Engineer: Which surface of the target, an antibiotic biosynthesis monooxygenase from Rubinisphaera, does this nanobody cover?

Target: MFVINVILQVNNADDVSEVRDNLRRAGQLSRTEPGCHLFEVCQDQNNPQTFLLCERWESKQAWEVHREAEAFTTIYQPLVLPKVERTPYFCDLIE

Starting nanobody: QVQLVESGGGLVQAGDSLRLSCAASGRLSDIYRMGWFRQAPGKERERVASIFLASDITDYADSVKGRFTISRDNAKRTLYLQMNTLKPEDTAVYYCAARDLDDNRYWGQGTQVTVSS

In silico complex, binder last:
Amino acid sequence: MFVINVILQVNNADDVSEVRDNLRRAGQLSRTEPGCHLFEVCQDQNNPQTFLLCERWESKQAWEVHREAEAFTTIYQPLVLPKVERTPYFCDLIE
Amino acid sequence: QVQLVESGGGLVQAGDSLRLSCAASGRLSDIYRMGWFRQAPGKERERVASIFLASDITDYADSVKGRFTISRDNAKRTLYLQMNTLKPEDTAVYYCAARDLDDNRYWGQGTQVTVSS
Repeated sequence: MFVINVILQVNNADDVSEVRDNLRRAGQLSRTEPGCHLFEVCQDQNNPQTFLLCERWESKQAWEVHREAEAFTTIYQPLVLPKVERTPYFCDLIE
Repeated sequence: QVQLVESGGGLVQAGDSLRLSCAASGRLSDIYRMGWFRQAPGKERERVASIFLASDITDYADSVKGRFTISRDNAKRTLYLQMNTLKPEDTAVYYCAARDLDDNRYWGQGTQVTVSS
């Protein structure tokens, strides 16, 4: 199991709605990808500029393939990443 | 790994132009953002310009907007900074930088730009 949790901080508040919509589409596509066990997109209730991506992949290789797939290459990388500061956490599951 | 090598720095007069180059090599497939930073003596390193590789969206510090242009040549794996209308305040070591999806940040060794009055 490869576990990655990502914090995205939207740079400009005016971009929040667009980023949210794009993350919804990217999450929907990502959940259909080979080796995706979990892909959840969350928005902080008190800070709408903060999003969390909770991801579980069969392996790191599955996650590396994801970086070449439609969700990543056509939505996340060109439409989301330029508008956010990204902080990934590569995690071990404790529970 | 990623290696970045800057070139094109030097001593110029106020009002002159200079073009910096950054040759990139190694494993570039995971790089999503590249840019230029600078550090003047006694100051913190500051962002000058950046470019997002999938979109070509660029961003500039306010102090250089309208004077500096970031660009790239994918075939040559080269990042450029065109610096026009240089001022003494632009005097610094300029660093090429890259950031990948694994949260690694890569730096060149820097190139000195000195702008005299």

Analyst: It covers a helical patch and a neighbouring strand. Structures and binding outcomes here are all predictions from modelling, not measurements. Numbering is sequential along each chain, with no antibody scheme.

Engineer: Does D30W, in the binder's CDR1, damage the interface?

Analyst: Yes, predicted binding suffers. Aspartate forms a salt bridge with target R67, whereas tryptophan only lies against it, so charge pairing seems to matter here.

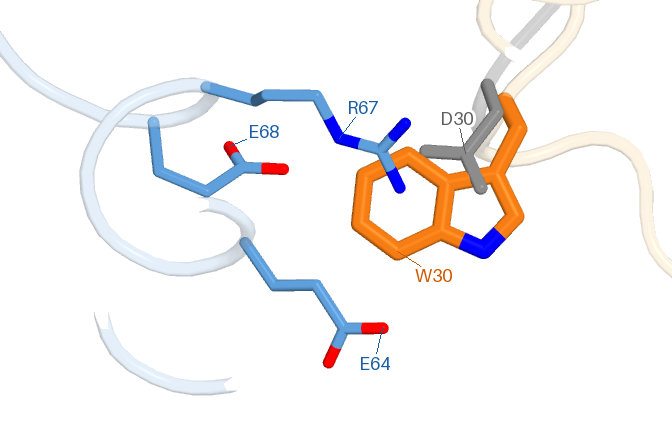
D30W near target E64, R67 and E68, with the old side chain gray, the new orange and target residues blue. Each close-up shows one of several predicted models, with close polar atoms joined by dashes; the discussion ignores those that don't recur across predictions.

Engineer: How does D100N, in CDR3, affect the bound state?

Analyst: Its predicted stability is about the same. Aspartate has no steady target contact and asparagine only grazes target R86, although binder S55 leaves target P78. The starting design remains the running best.

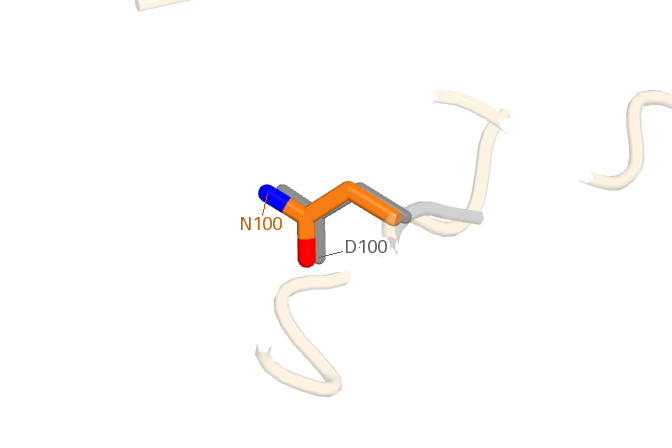
D100N, with no target residue close enough to draw.

Engineer: Can D30Y, F52W and D100E together out-bind the running best?

Analyst: No, they are predicted to fall far short. No reliable pose emerges, so blame cannot be divided. The replacements remove the charge facing target R67 and enlarge the CDR2 ring that rests on target L81 and P82.

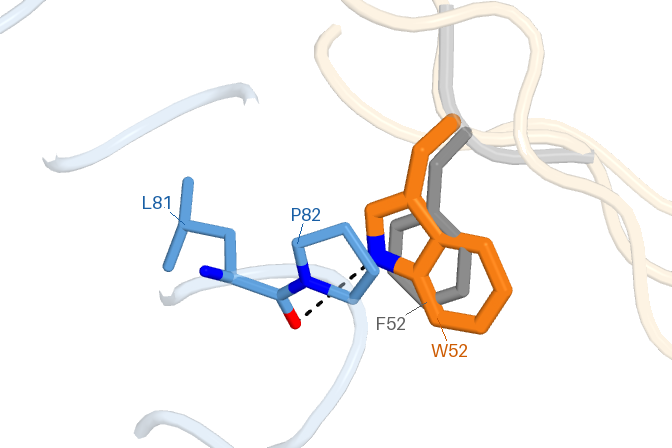
F52W beside target L81 and P82.

Engineer: Does I31V, in CDR1, harm binding?

Analyst: No, it likely benefits binding and is carried forward. The contacts do not explain why: neither side chain steadily touches the target, and binder R27 now approaches the like-charged target R67.

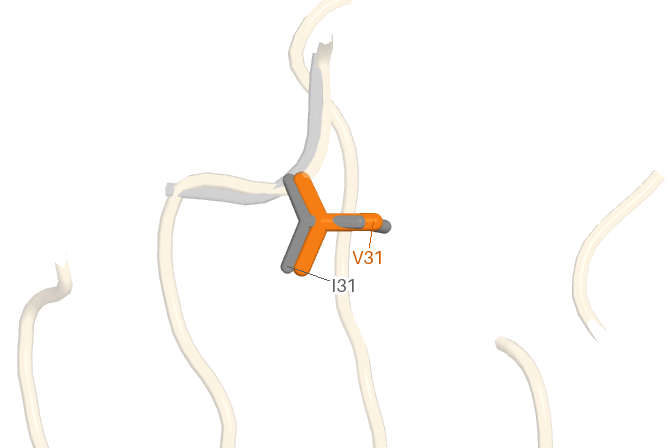
I31V, with no target residue within drawing range.

Engineer: What does D102E, in CDR3, do to the bound state?

Analyst: Modelled stability hardly changes, so it is not kept. Glutamate retains the salt bridge to target R67, adds one to K60 and reaches W63 and F90. Repulsion from nearby target E64 may cancel those gains.

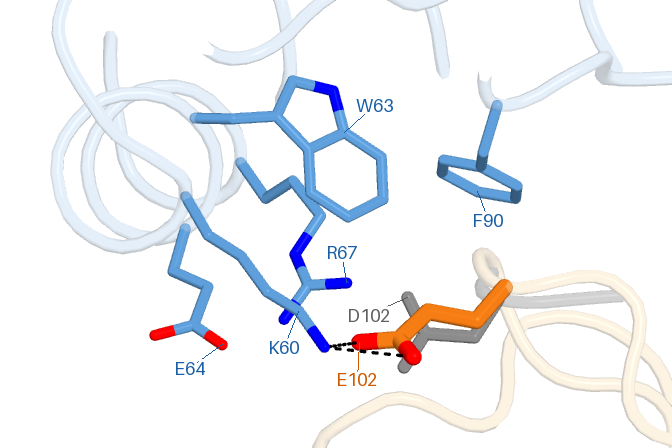
D102E among target K60, W63, E64, R67 and F90.

Engineer: Can D102Y out-bind the running best?

Analyst: Yes, it is predicted to, and it joins I31V. Tyrosine gives up the salt bridge to target R67 but packs against K60, W63 and F90 and hydrogen-bonds to E64. A neutral ring with a hydroxyl plausibly suits this mix of aromatic and charged neighbours. Binder R27 also moves away from target R67.

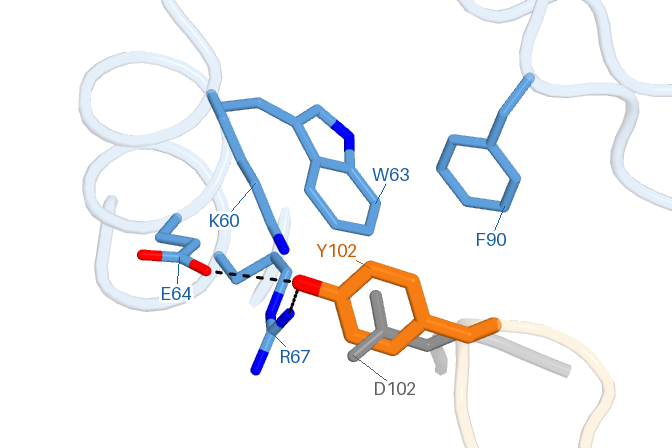
D102Y among target K60, W63, E64, R67 and F90.

Engineer: Is D103E, next along CDR3, damaging?

Analyst: Yes, predicted binding suffers badly. Glutamate keeps aspartate's contact with target P88 and adds a salt bridge to R86, but binder Y102 loses target K60 and E64. The longer side chain may displace the loop.

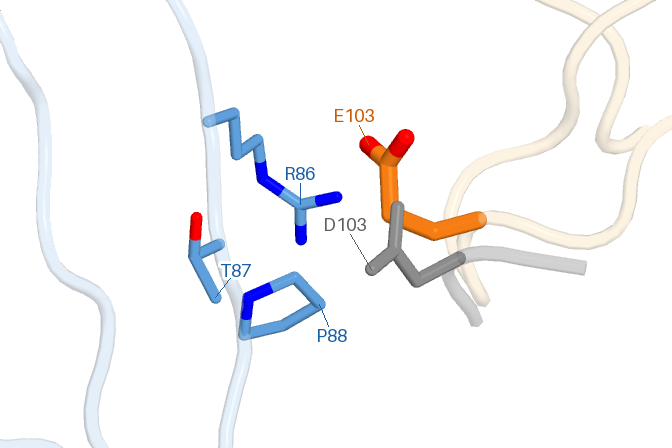
D103E beside target R86, T87 and P88.

Engineer: How would you characterise the impact of F52V?

Analyst: The modelled complex is greatly destabilised. Phenylalanine covers target L81 and P82, while valine reaches only P82. A new hydrogen bond from binder R33 to the backbone of target L81 apparently cannot replace that hydrophobic cover.

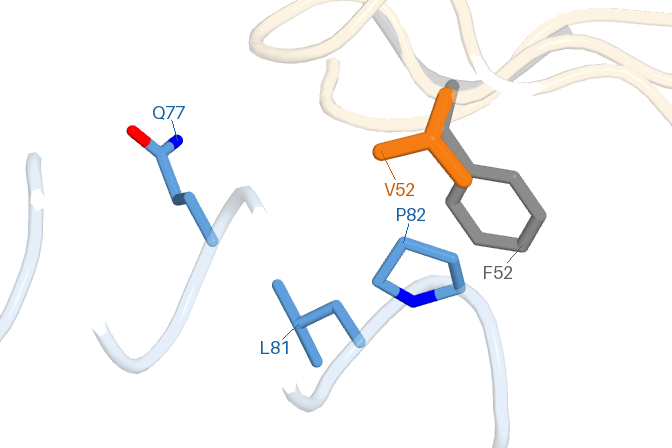
F52V near target Q77, L81 and P82.

Engineer: Can D30Y, F52L and R99T beat the running best?

Analyst: No, the prediction is far weaker, with no dependable pose. Besides changing the partners of target R67, L81 and P82, this removes a CDR3 arginine that pairs with target E85 and hydrogen-bonds to the R86 backbone. The individual costs are unresolved.

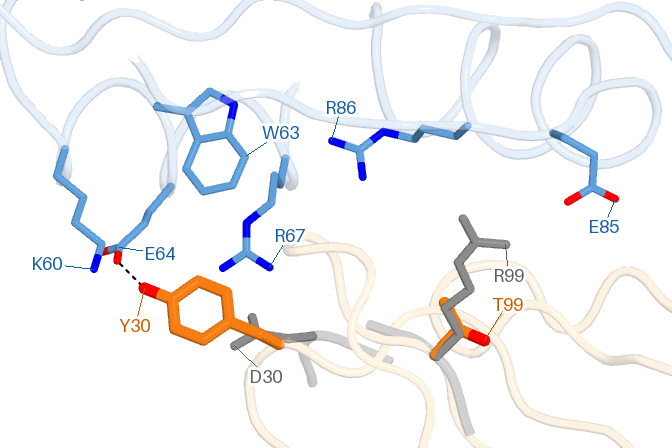
D30Y and R99T with target K60, W63, E64, R67, E85 and R86.

Engineer: Does L101E, in CDR3, hurt the interface?

Analyst: Yes, binding likely suffers severely, and the model finds no convincing pose. Leucine packs against target R67 and F72 while its backbone hydrogen-bonds to R86. Burying a carboxylate there is probably costly, even with arginines nearby.

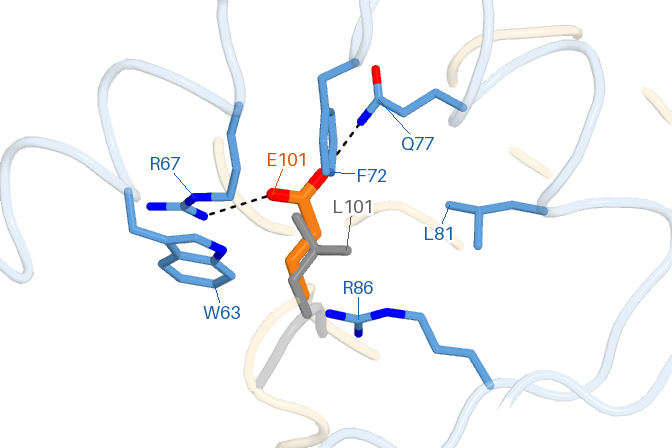
L101E among target W63, R67, F72, Q77, L81 and R86.

Engineer: What happens to the bound state with F52M, R99E and L101W?

Analyst: It is predicted to be much less stable, with no trustworthy pose. Position 52 loses its ring, an acid replaces the partner of target E85, and a bulky indole replaces the leucine against target F72. Any of these could contribute.

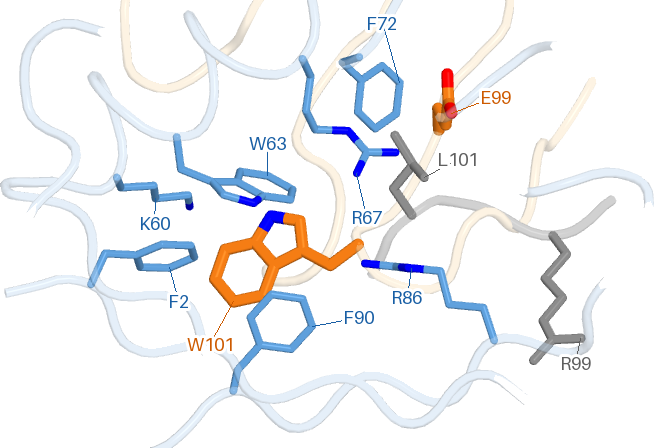
L101W and R99E with target F2, K60, W63, R67, F72, R86 and F90.

Engineer: Can D103P out-bind the running best?

Analyst: No, it falls far short in the prediction. Proline still touches target P88, but binder R33 and R99 both lose their salt bridges to target E85. Its rigid backbone may reshape CDR3.

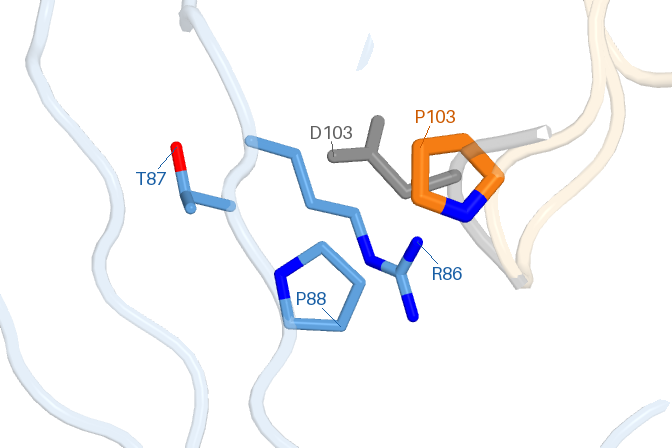
D103P beside target R86, T87 and P88.

Engineer: Does D103M damage the interface?

Analyst: Yes, predicted binding drops sharply. Methionine also keeps target P88, yet the same salt bridges disappear, along with the hydrogen bond from binder Y102 to target E64. All three replacements here also bring binder A54 onto target P78, suggesting that aspartate helps set how the whole binder sits.

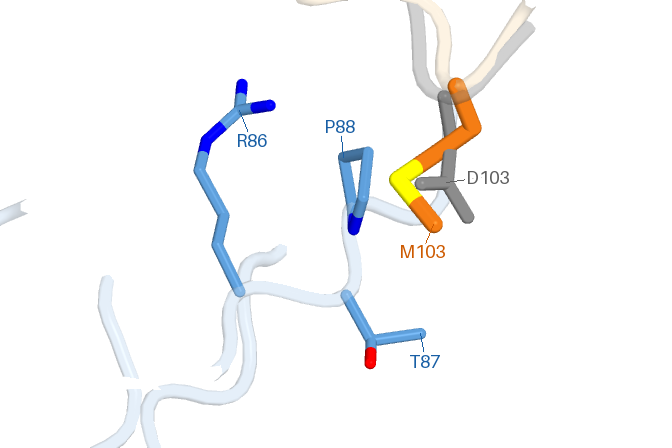
D103M beside target R86, T87 and P88.

Engineer: How do F52G, I57M and L101F affect the bound state?

Analyst: They strongly destabilise it in the model. Glycine abandons target L81 and P82, methionine keeps isoleucine's contact with P82, and F101 adds L81 to leucine's contacts. Binder R33 gains hydrogen bonds to the backbone of target L81 and V84. Losing the ring at 52 is a plausible cause, given F52V, but is not isolated here.

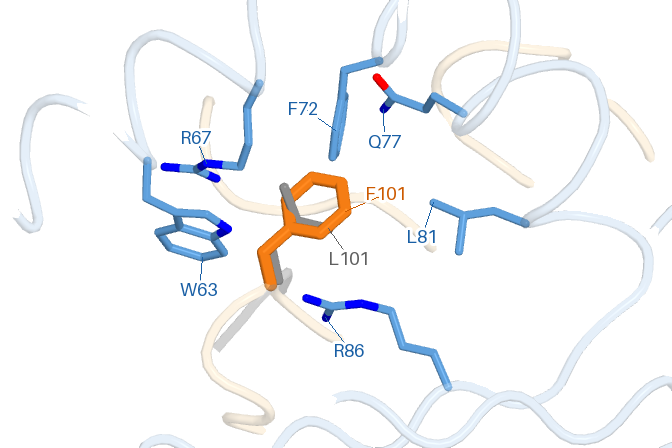
L101F among target W63, R67, F72, Q77, L81 and R86.

Engineer: Can D30Q, F52W and D100G outdo the running best?

Analyst: No, they are expected to bind more weakly. Glutamine only brushes target R67, while tryptophan keeps L81 and P82 and hydrogen-bonds to the L81 backbone. Position 100 skims target R86 either way. The missing salt bridge may be responsible, as suspected for D30W.

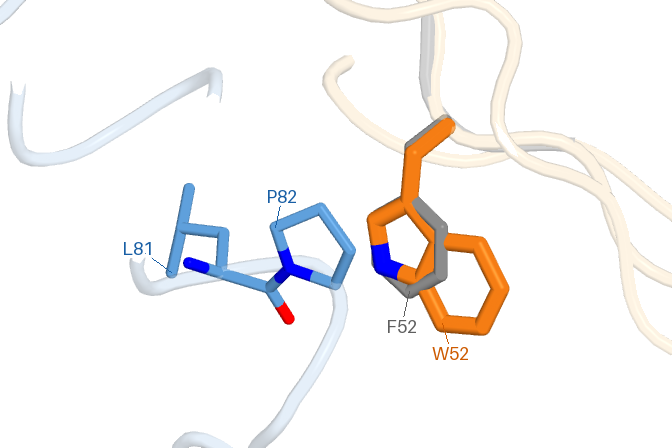
F52W against target L81 and P82.

Engineer: Are I57F, L101F and Y102E harmful together?

Analyst: Yes, binding likely suffers. F57 stays on target P82, and F101 adds target Q77 and L81. E102 keeps target W63 and F90 and pairs with K60, but swaps a hydrogen bond to E64 for repulsion. That fits tyrosine's earlier advantage, though the other replacements may contribute.

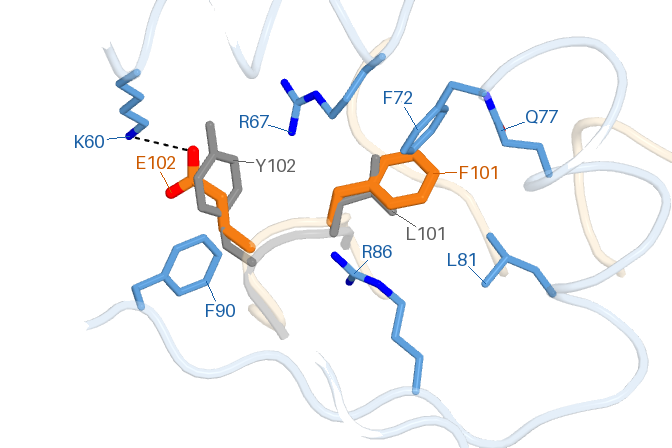
L101F and Y102E with target K60, R67, F72, Q77, L81, R86 and F90.

Engineer: What is the impact of A54G, I57V and R105Q on the bound state?

Analyst: It is predicted to be stabilised, and all three are kept. In CDR2, glycine loosens alanine's contact with target Q77, the backbone of binder L53 gains a hydrogen bond to Q77, and valine stays on target P82. In CDR3, Q105 gives up a salt bridge to target E85, while L101 gains packing against target R86. Smaller side chains may let CDR2 settle closer, but no single replacement can take the credit.

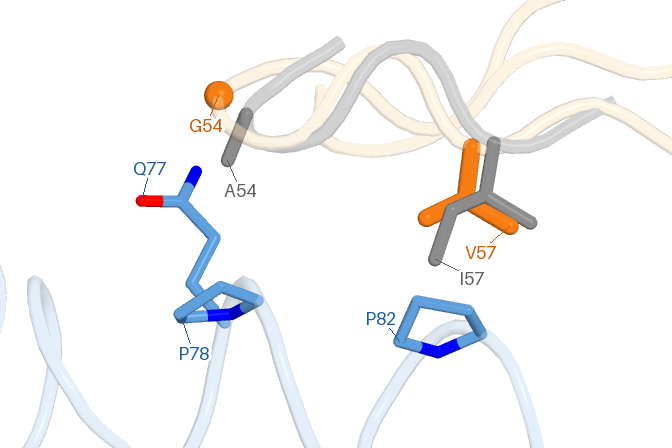
I57V and A54G near target Q77, P78 and P82.

Engineer: Which design is best overall?

Analyst: The one carrying I31V, A54G, I57V, D102Y and R105Q. It is predicted to bind far better than the start, with a confidently modelled interface.

Final nanobody: QVQLVESGGGLVQAGDSLRLSCAASGRLSDVYRMGWFRQAPGKERERVASIFLGSDVTDYADSVKGRFTISRDNAKRTLYLQMNTLKPEDTAVYYCAARDLYDNQYWGQGTQVTVSS

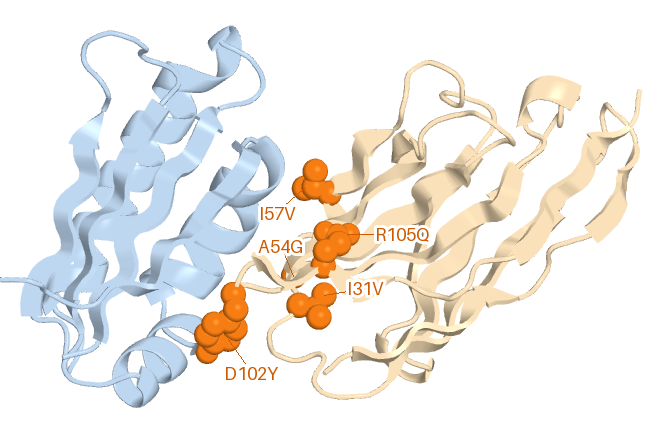
The final complex, with the target pale blue, the binder pale orange and side chains that differ from the start as orange spheres.

Engineer: What does this target want from a binder?

Analyst: The predictions favor hydrophobic cover on its helices: binder F52 over target L81 and P82, flanked by binder Y32 and V57, and binder L101 against target R67 and F72. They favor tyrosine at 102, packing on target W63 and F90 and hydrogen-bonding to E64. Binder D30 and R33 supply complementary charges for target R67 and E85, while the backbones of binder L53 and L101 hydrogen-bond to target Q77 and R86. Small residues at 54 and 57 are favored, though only as part of a combination.

The predictions argue against removing the acid at 30, shrinking 52, placing an acid at 101 or replacing D103. An extra contact is worth little if it disturbs those around it.